Engineer: The target is a WXG100 family protein from Nocardioides.

Target sequence: MSNSMQGMDTDQGREVGQNMGSQAGQVAGMVSSISAMIQGLKWTGSDRETFESDWSGSFAPQANNASQTLEEQGRTLVWHADRQDAASS

Starting minibinder: NKDSEELARATEALVEAFSSEGDSNSDRMKIYLETLIKFVEFTIRWVDRAIKKADEDDDEEAEAMLKADKSQLKKIKSDAERALREVERKARQ

Predicted structure:
Amino acid sequence: MSNSMQGMDTDQGREVGQNMGSQAGQVAGMVSSISAMIQGLKWTGSDRETFESDWSGSFAPQANNASQTLEEQGRTLVWHADRQDAASS
Amino acid sequence: NKDSEELARATEALVEAFSSEGDSNSDRMKIYLETLIKFVEFTIRWVDRAIKKADEDDDEEAEAMLKADKSQLKKIKSDAERALREVERKARQ
Repeated sequence: MSNSMQGMDTDQGREVGQNMGSQAGQVAGMVSSISAMIQGLKWTGSDRETFESDWSGSFAPQANNASQTLEEQGRTLVWHADRQDAASS
Repeated sequence: NKDSEELARATEALVEAFSSEGDSNSDRMKIYLETLIKFVEFTIRWVDRAIKKADEDDDEEAEAMLKADKSQLKKIKSDAERALREVERKARQ
């Protein structure tokens, strides 16, 4: 009994996988754009070094990993929905 | 730091949920949306810090662009939260 999700789940799975996966990519794009804007600001003093170190060494790598994972698993959700629909035809 | 660690943990839980044969697709969708919400929330925290720096620099153009980014992030979060409530509602039926 592998079908814990009905036909409504396949439509829902596609919306989550496609729409939210696209939104994860948009967030990653904004992270990149924010990085560029921060580099363009005229910081005076040492705050810039600390901010960029925390960003580059900590958050940005995790944001990229999260975005890639969300995009991959979004495709997996769509694949499951497609497979379920094909099996019921 | 704590935000990066929490995002990494959520991402690992997402991978585990999608690798497990025992998890339902409803559980996978729930974890997926929770991870996206955390990703967006932590990104908003960084945008808020950037907005403050742009304001301190009197960079009105950067400040306006960053505020627009924050508004878009809030919409993404709201959409994900609505989707999560719908997943949870159907799982209880």

Analyst: All structures and binding outcomes here come from computation, and none is measured.

Engineer: The first mutant carries S4A, L36T and K90F. Binder S4 hydrogen-bonds to the target's S58 and F59 backbone, L36 packs against its M20, A24 and L70, and K90 meets its M8. Does binding survive intact?

Analyst: No, it is predicted to weaken. F90 adds target M5, but A4 loses the hydrogen bonds and T36 only grazes M20 and L70. A small polar residue probably suits that nonpolar patch poorly, though the substitutions cannot be separated.

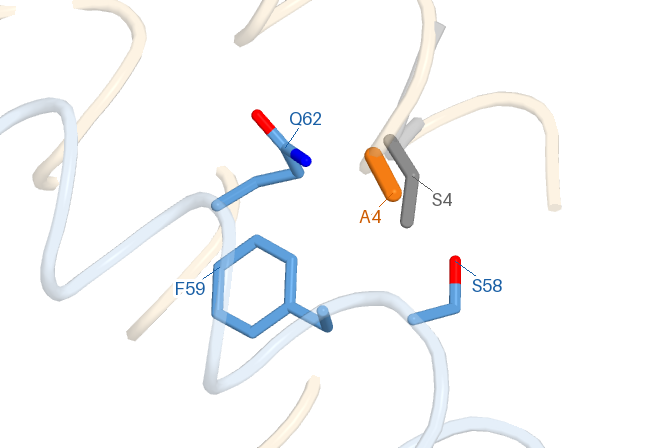
S4A beside target S58, F59 and Q62, with the old side chain gray, the new one orange and target residues blue. Only one of the repeated predictions is pictured each time, with dashes for its possible hydrogen bonds; only those that persist from model to model count as bonds in the text.

Engineer: Binder F18 rests on target Q73, T76 and L77, and Q72 on Q26 and M30. Y32 spans target V16, M20, L70, Q73, G74 and L77, with hydrogen bonds to the backbone. Can F18S, Y32Q and Q72W be regarded as beneficial?

Analyst: No, they are predicted to be highly detrimental. W72 keeps the old partners, and S18 and Q32 hydrogen-bond to target Q73, but binder L33 and L36 lose target M20. The polar bonds apparently cannot replace so much hydrophobic packing.

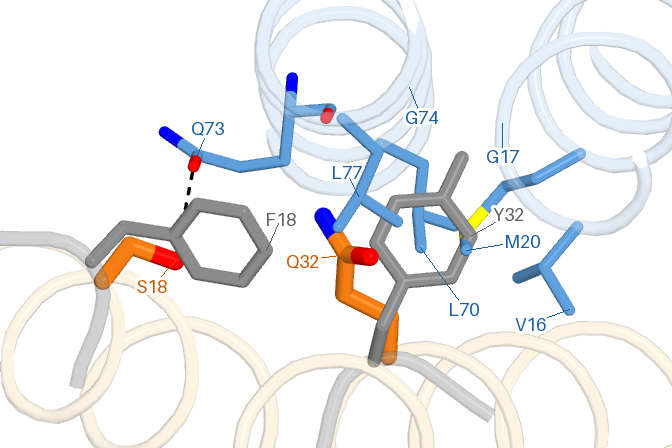
Y32Q and F18S with target V16, M20, L70, Q73 and L77.

Engineer: Help me understand how L7F, F18M and V47A affect recognition. Binder L7 touches target F59, Q62 and A66, F18 covers Q73, T76 and L77, and V47 meets I34.

Analyst: Predicted recognition suffers. F7 loses target F59, M18 gives up T76 and L77, and A47 scarcely reaches I34. New polar contacts form with target H80, R83 and Q84, but thinner packing seems to outweigh them.

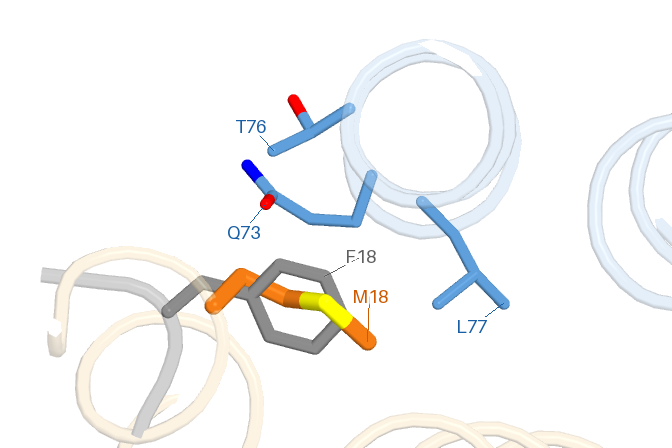
F18M with target Q73, T76 and L77.

Engineer: Do Y32T, L66V and V87L tighten or loosen the modelled complex? Binder Y32 fills the patch around target M20 and L70, L66 contacts I34 and M37, and V87 contacts Q12.

Analyst: They loosen it drastically, leaving no reliable binding arrangement to inspect. Threonine and valine are shorter than the residues they replace and branch near the backbone, which helices tend to dislike, so either could contribute.

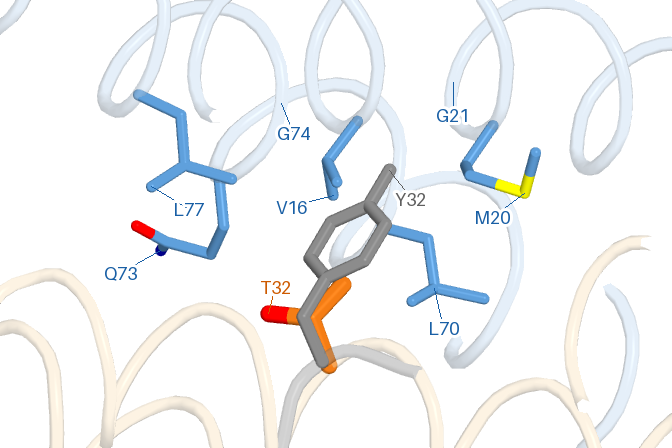
Y32T laid onto the parent's pose, with target V16, M20, L70, Q73 and L77.

Engineer: Binder F42 lies against target F59, L66 against I34 and M37, and E86 just brushes Q12. Does binding withstand F42I, L66A and E86D?

Analyst: No, predicted binding weakens severely, and the binder again has no dependable placement. Both mutants that shorten L66 share this fate, suggesting that its reach matters, although losing the F42 ring could also be responsible.

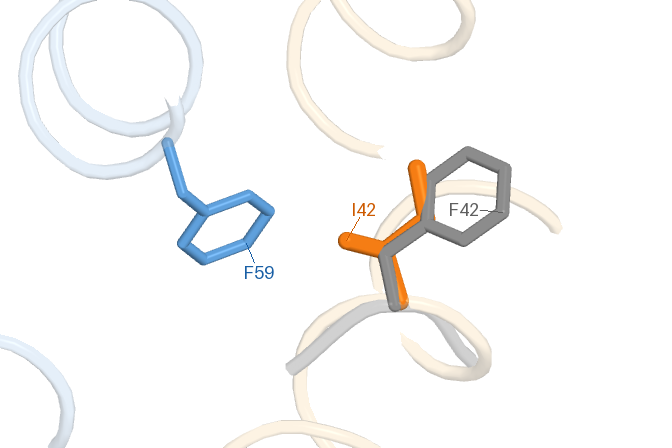
F42I laid onto the parent's pose, with target F59.

Engineer: Are F39L, Q72L and E86M beneficial? Binder F39 sits among target V27, A63, A66, S67 and L70, Q72 hydrogen-bonds to Q26 and touches M30, and E86 skims Q12.

Analyst: No, they look inconsequential in the prediction, so the parent sequence stays. L39 keeps all its partners except L70, L72 retains M30 without the hydrogen bond, and M86 remains peripheral. Leucine seems an adequate nonpolar filler at 39.

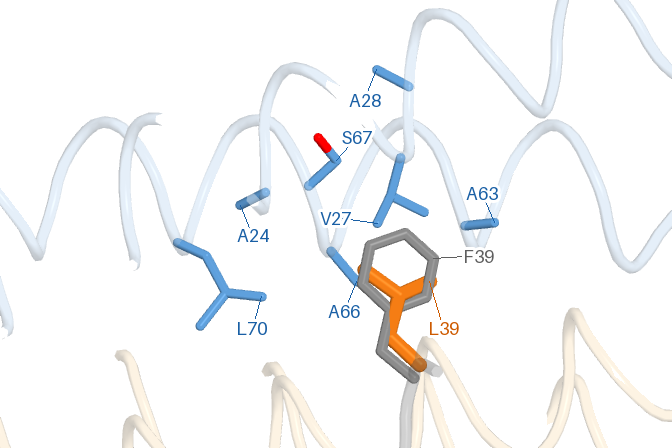
F39L with target V27, A63, A66, S67 and L70.

Engineer: What happens to recognition with Y32L, W46G and K90N? Binder Y32 covers the target's M20 and L70 patch, W46 lies across F51, D54, W55 and F59, and K90 touches M8.

Analyst: It suffers greatly in the model, and the binder docks differently. L32 now meets target V27, A63 and A66, while G46 and N90 make only glancing contact. Removing tryptophan from an aromatic cluster is a plausible cause, especially since glycine also destabilises helices.

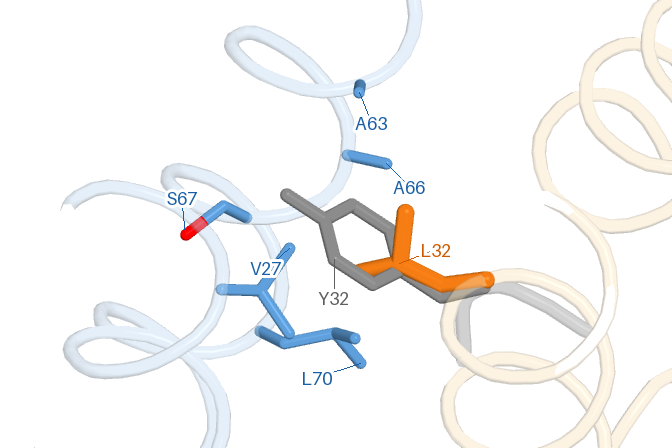
Y32L with target V27, A63 and A66, the old binder laid onto the new pose.

Engineer: Binder L7 contacts target F59, Q62 and A66, F39 occupies the pocket by V27 and A63, and D57 hydrogen-bonds to the K42 backbone. Do L7F, F39Y and D57E tighten or loosen the complex?

Analyst: They loosen the modelled complex sharply. Y39 gains hydrogen bonds to the target backbone at A28 and A63, but F7 keeps only A66, E57 moves to W43, and binder S4 loses contacts. The extra bulk may nudge the binder's first helix out of place.

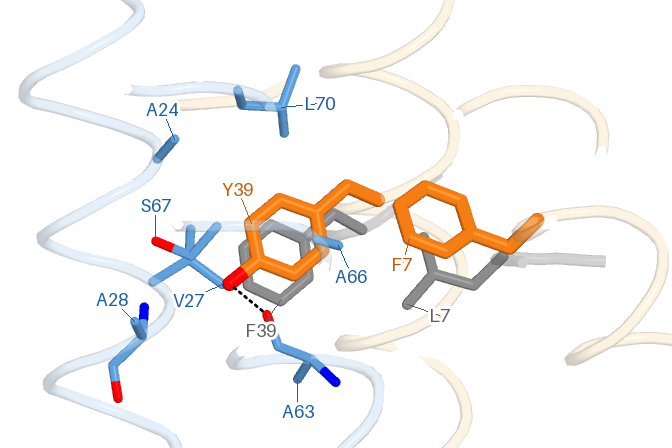
F39Y and L7F with target A24, V27, A28, A63, A66 and L70.

Engineer: Does binding survive S4E, M65I and I76A? Binder S4 bonds to target S58 and F59, M65 touches M37, and I76 touches Q23 and V27.

Analyst: Not intact, as it is expected to weaken. E4 still bonds to S58 and I65 still meets M37, but A76 hardly reaches Q23 and leaves V27. That gap may contribute, along with binder V47 and R49 losing target I34 and F51.

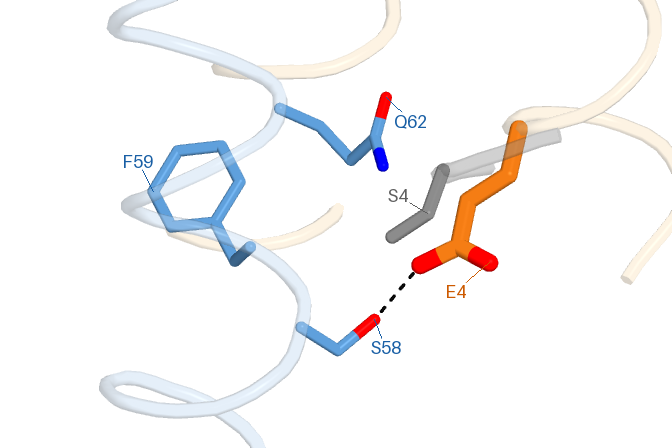
S4E with target S58, F59 and Q62.

Engineer: Would S4W and Y32I benefit engagement? They replace the serine beside target S58 and the tyrosine over M20 and L70.

Analyst: No, they are computed to be very detrimental, with no trustworthy docked structure. Tryptophan may crowd the serine's site, or isoleucine, branched like threonine, may fit position 32 badly.

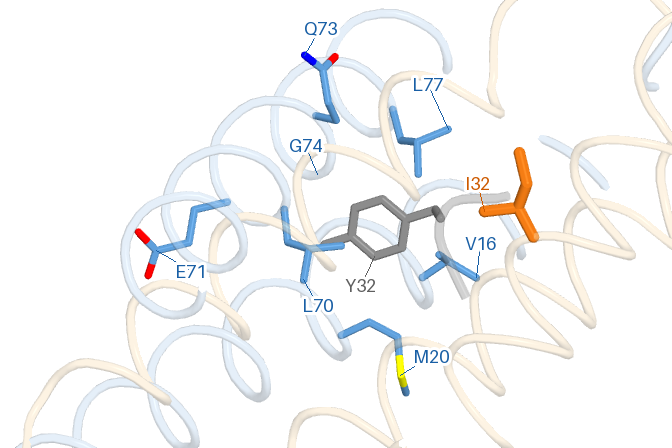
Y32I laid onto the parent's pose, with target V16, M20, L70, Q73 and L77.

Engineer: Binder M29 contacts target Q12, V16 and L77, and L73 contacts V27 and M30. How do M29F and L73P affect recognition?

Analyst: Modelled recognition suffers. F29 adds target M8 and G13, while P73 loses V27 and binder D69 loses M30. Proline lacks the backbone hydrogen a helix needs and may distort the binder's third helix, but that does not clear F29.

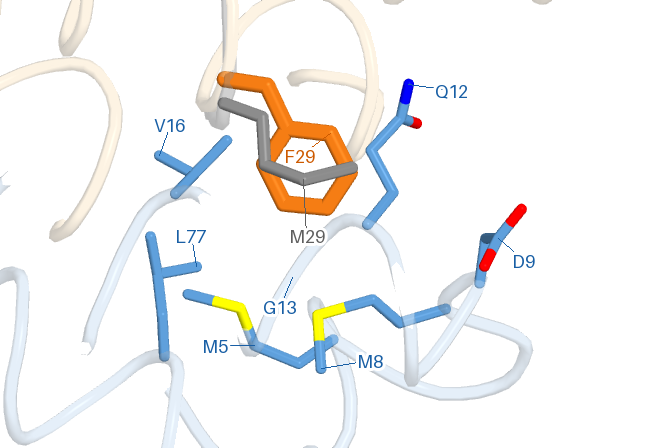
M29F with target M8, Q12, G13, V16 and L77.

Engineer: Binder L14 rests on target T69 and L70, and T43 on V27. Is the complex tighter or looser with L14V and T43D?

Analyst: Much looser, according to the model. V14 trades both partners for target Q73, and D43 meets F59 instead of V27. Burying a charge among nonpolar residues is probably costly, and valine offers less reach.

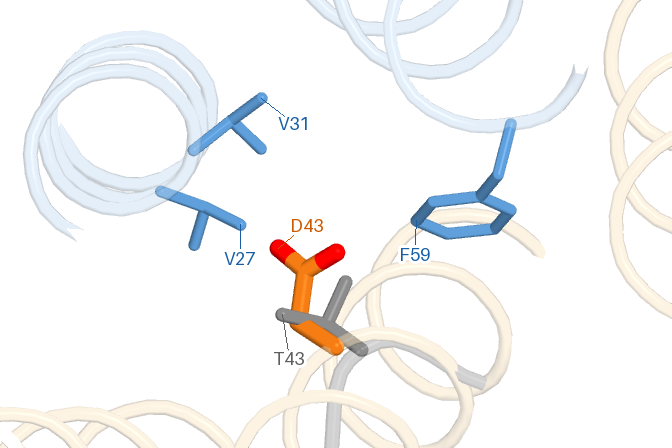
T43D with target V27, V31 and F59.

Engineer: Does binding hold up under N25L and Y32L? Binder N25 only grazes target H80, while Y32 has its broad packing and backbone hydrogen bonds around M20 and L70.

Analyst: Yes, and it is predicted to improve, making this the parent sequence. L25 nestles against target T10, H80, A81 and Q84, L32 holds M20, L70, Q73 and L77, and binder R28 gains H80. The extended hydrophobic contact at 25 may supply the gain. Tyrosine is evidently dispensable, which points toward W46G or K90N in the earlier Y32L mutant.

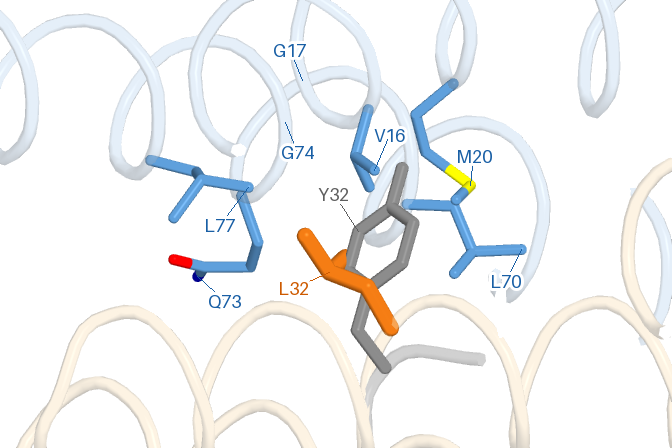
Y32L with target V16, M20, L70, Q73 and L77.

Engineer: In this parent, T11 touches target T69, and F39 touches V27, A63, A66 and S67. Can T11W and F39V be called beneficial?

Analyst: No, the prediction is strongly detrimental. The binder shifts, and neither new residue keeps a stable target contact. Valine may underfill a pocket that leucine can occupy, while tryptophan may be too large at 11.

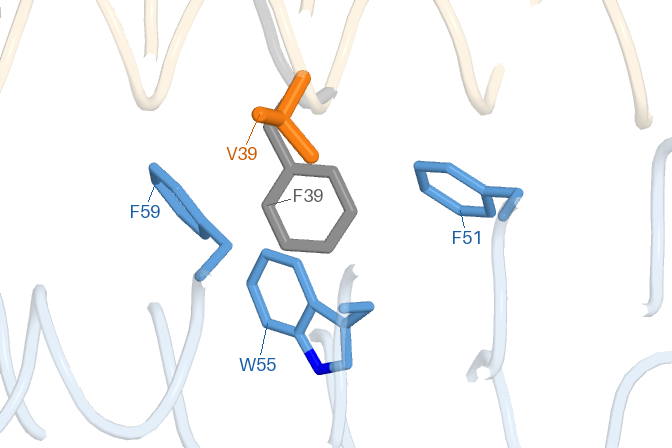
F39V with target F51, W55 and F59, the old binder laid onto the new pose.

Engineer: Could you explain the effect of F18L, L25V and R28L on recognition? Binder F18 covers target Q73, T76 and L77, L25 meets T10, H80, A81 and Q84, and R28 meets L77 and H80.

Analyst: Recognition is predicted to suffer. L28 preserves both partners, but L18 keeps only Q73 and V25 merely brushes its surroundings. Both smaller side chains seem to fall short of the target.

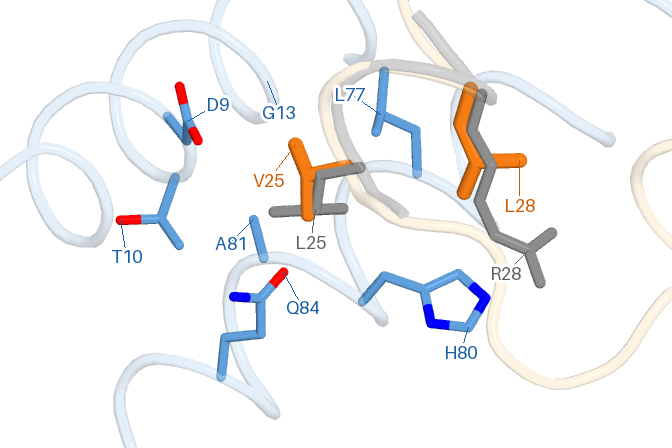
L25V and R28L with target T10, L77, H80, A81 and Q84.

Engineer: Binder A62 lightly touches target M37 and L41, and D69 lies against M30. Do A62N and D69Y tighten or loosen things?

Analyst: They greatly loosen the computed complex, and the binding orientation changes. Y69 lands on target M37 and L41, with N62 just reaching K42. The original arrangement may lack room for these larger side chains.

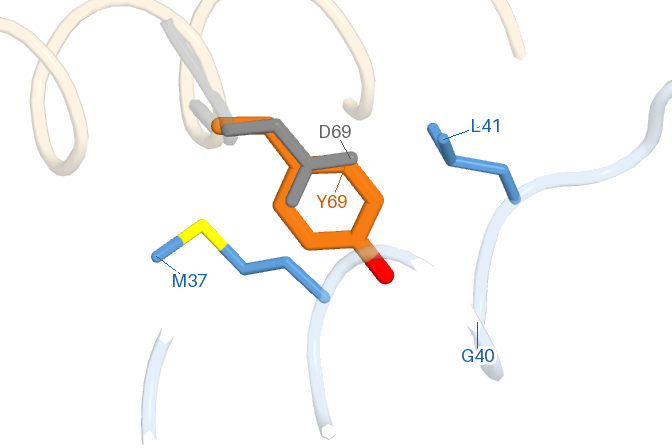
D69Y with target M37, G40 and L41, the old binder laid onto the new pose.

Engineer: Binder L33 contacts target V16, K53 contacts W43, and Q72 contacts Q26 and M30. Does binding survive L33I, K53F and Q72R intact?

Analyst: Yes, predicted binding improves, and this becomes the parent sequence. F53 packs among target W43, D47, R48 and F51, I33 adds M20, and R72 keeps M30 without the Q26 hydrogen bond. A ring plausibly suits the two target aromatics, though no substitution earns the credit alone.

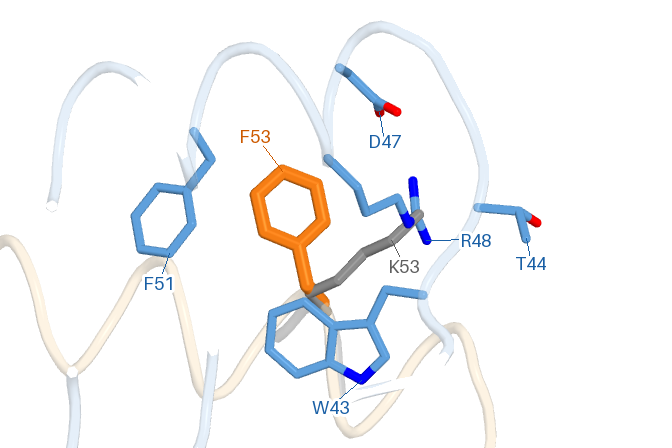
K53F with target W43, D47, R48 and F51.

Engineer: Binder D57 now forms a salt bridge with target R48, while A54 skims W43 and V87 skims Q12 and V16. Are A54S, D57P and V87P beneficial?

Analyst: No, they are predicted to be inconsequential, and the parent sequence stays. S54 and P87 remain marginal. P57 loses the salt bridge, but binder D59 forms one with R48, perhaps compensating. These prolines may be tolerated because they lie toward helix ends.

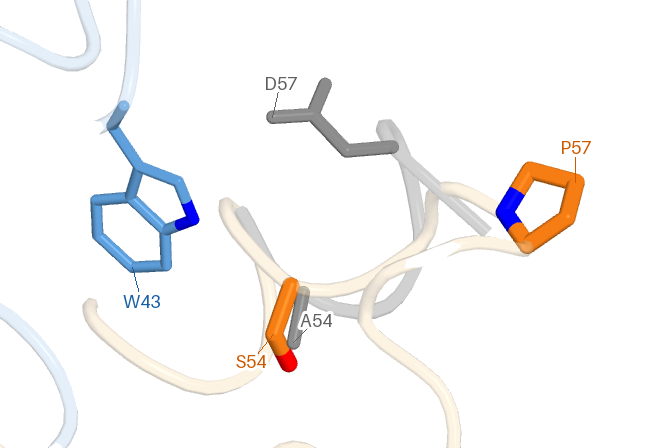
D57P and A54S with target W43, the old binder laid onto the new pose.

Engineer: Binder L14 now touches target L70 and Q73, and M29 touches Q12, G13, V16 and L77. What do L14V and M29F do to recognition?

Analyst: It suffers in the prediction. V14 exchanges target L70 for T69, F29 loses V16, and binder L25 and R28 shed contacts. A rigid ring may disturb its neighbours where flexible methionine fits, and valine again misses L70.

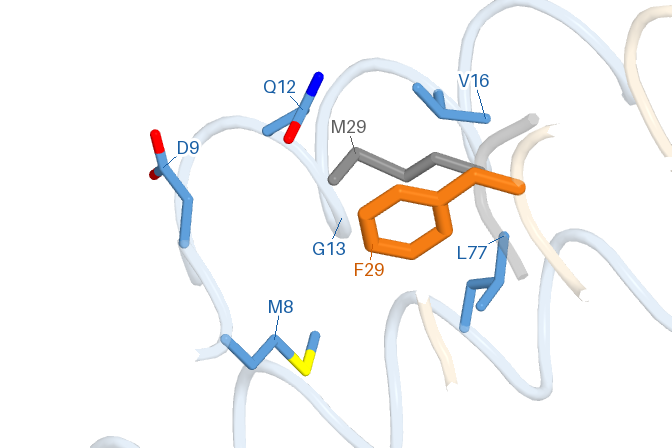
M29F with target Q12, G13, V16 and L77.

Engineer: Which design comes out best overall?

Analyst: The one carrying N25L, Y32L, L33I, K53F and Q72R, which is predicted to bind better than the start, with a confidently modelled interface: NKDSEELARATEALVEAFSSEGDSLSDRMKILIETLIKFVEFTIRWVDRAIKFADEDDDEEAEAMLKADKSRLKKIKSDAERALREVERKARQ

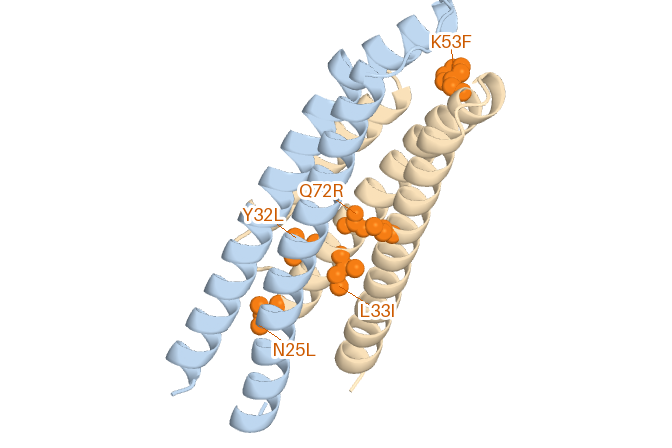
The final complex, with the target pale blue, the binder pale orange and side chains that differ from the start as orange spheres.

Engineer: What does this target want from a binder?

Analyst: The predictions favor a long hydrophobic face centred on the binder's second helix. At one end, L25 meets target H80 and A81, and M29, L32, I33 and L36 cover the region around V16, M20, L70 and L77. Position 39 takes phenylalanine or leucine beside target V27 and A63. At the other end, aromatic W46 and F53 engage the target's W43, F51, W55 and F59.

On the flanks, the predictions favor keeping binder L7, L14, F18, L66, L73 and I76. They disfavor shortening these side chains, a charge at 43, threonine, isoleucine or glutamine at 32, and bulky rings at 7, 11, 29 or 69. Extra hydrogen bonds do not appear to repay lost packing. Because every mutant combines substitutions, each preference remains an inference.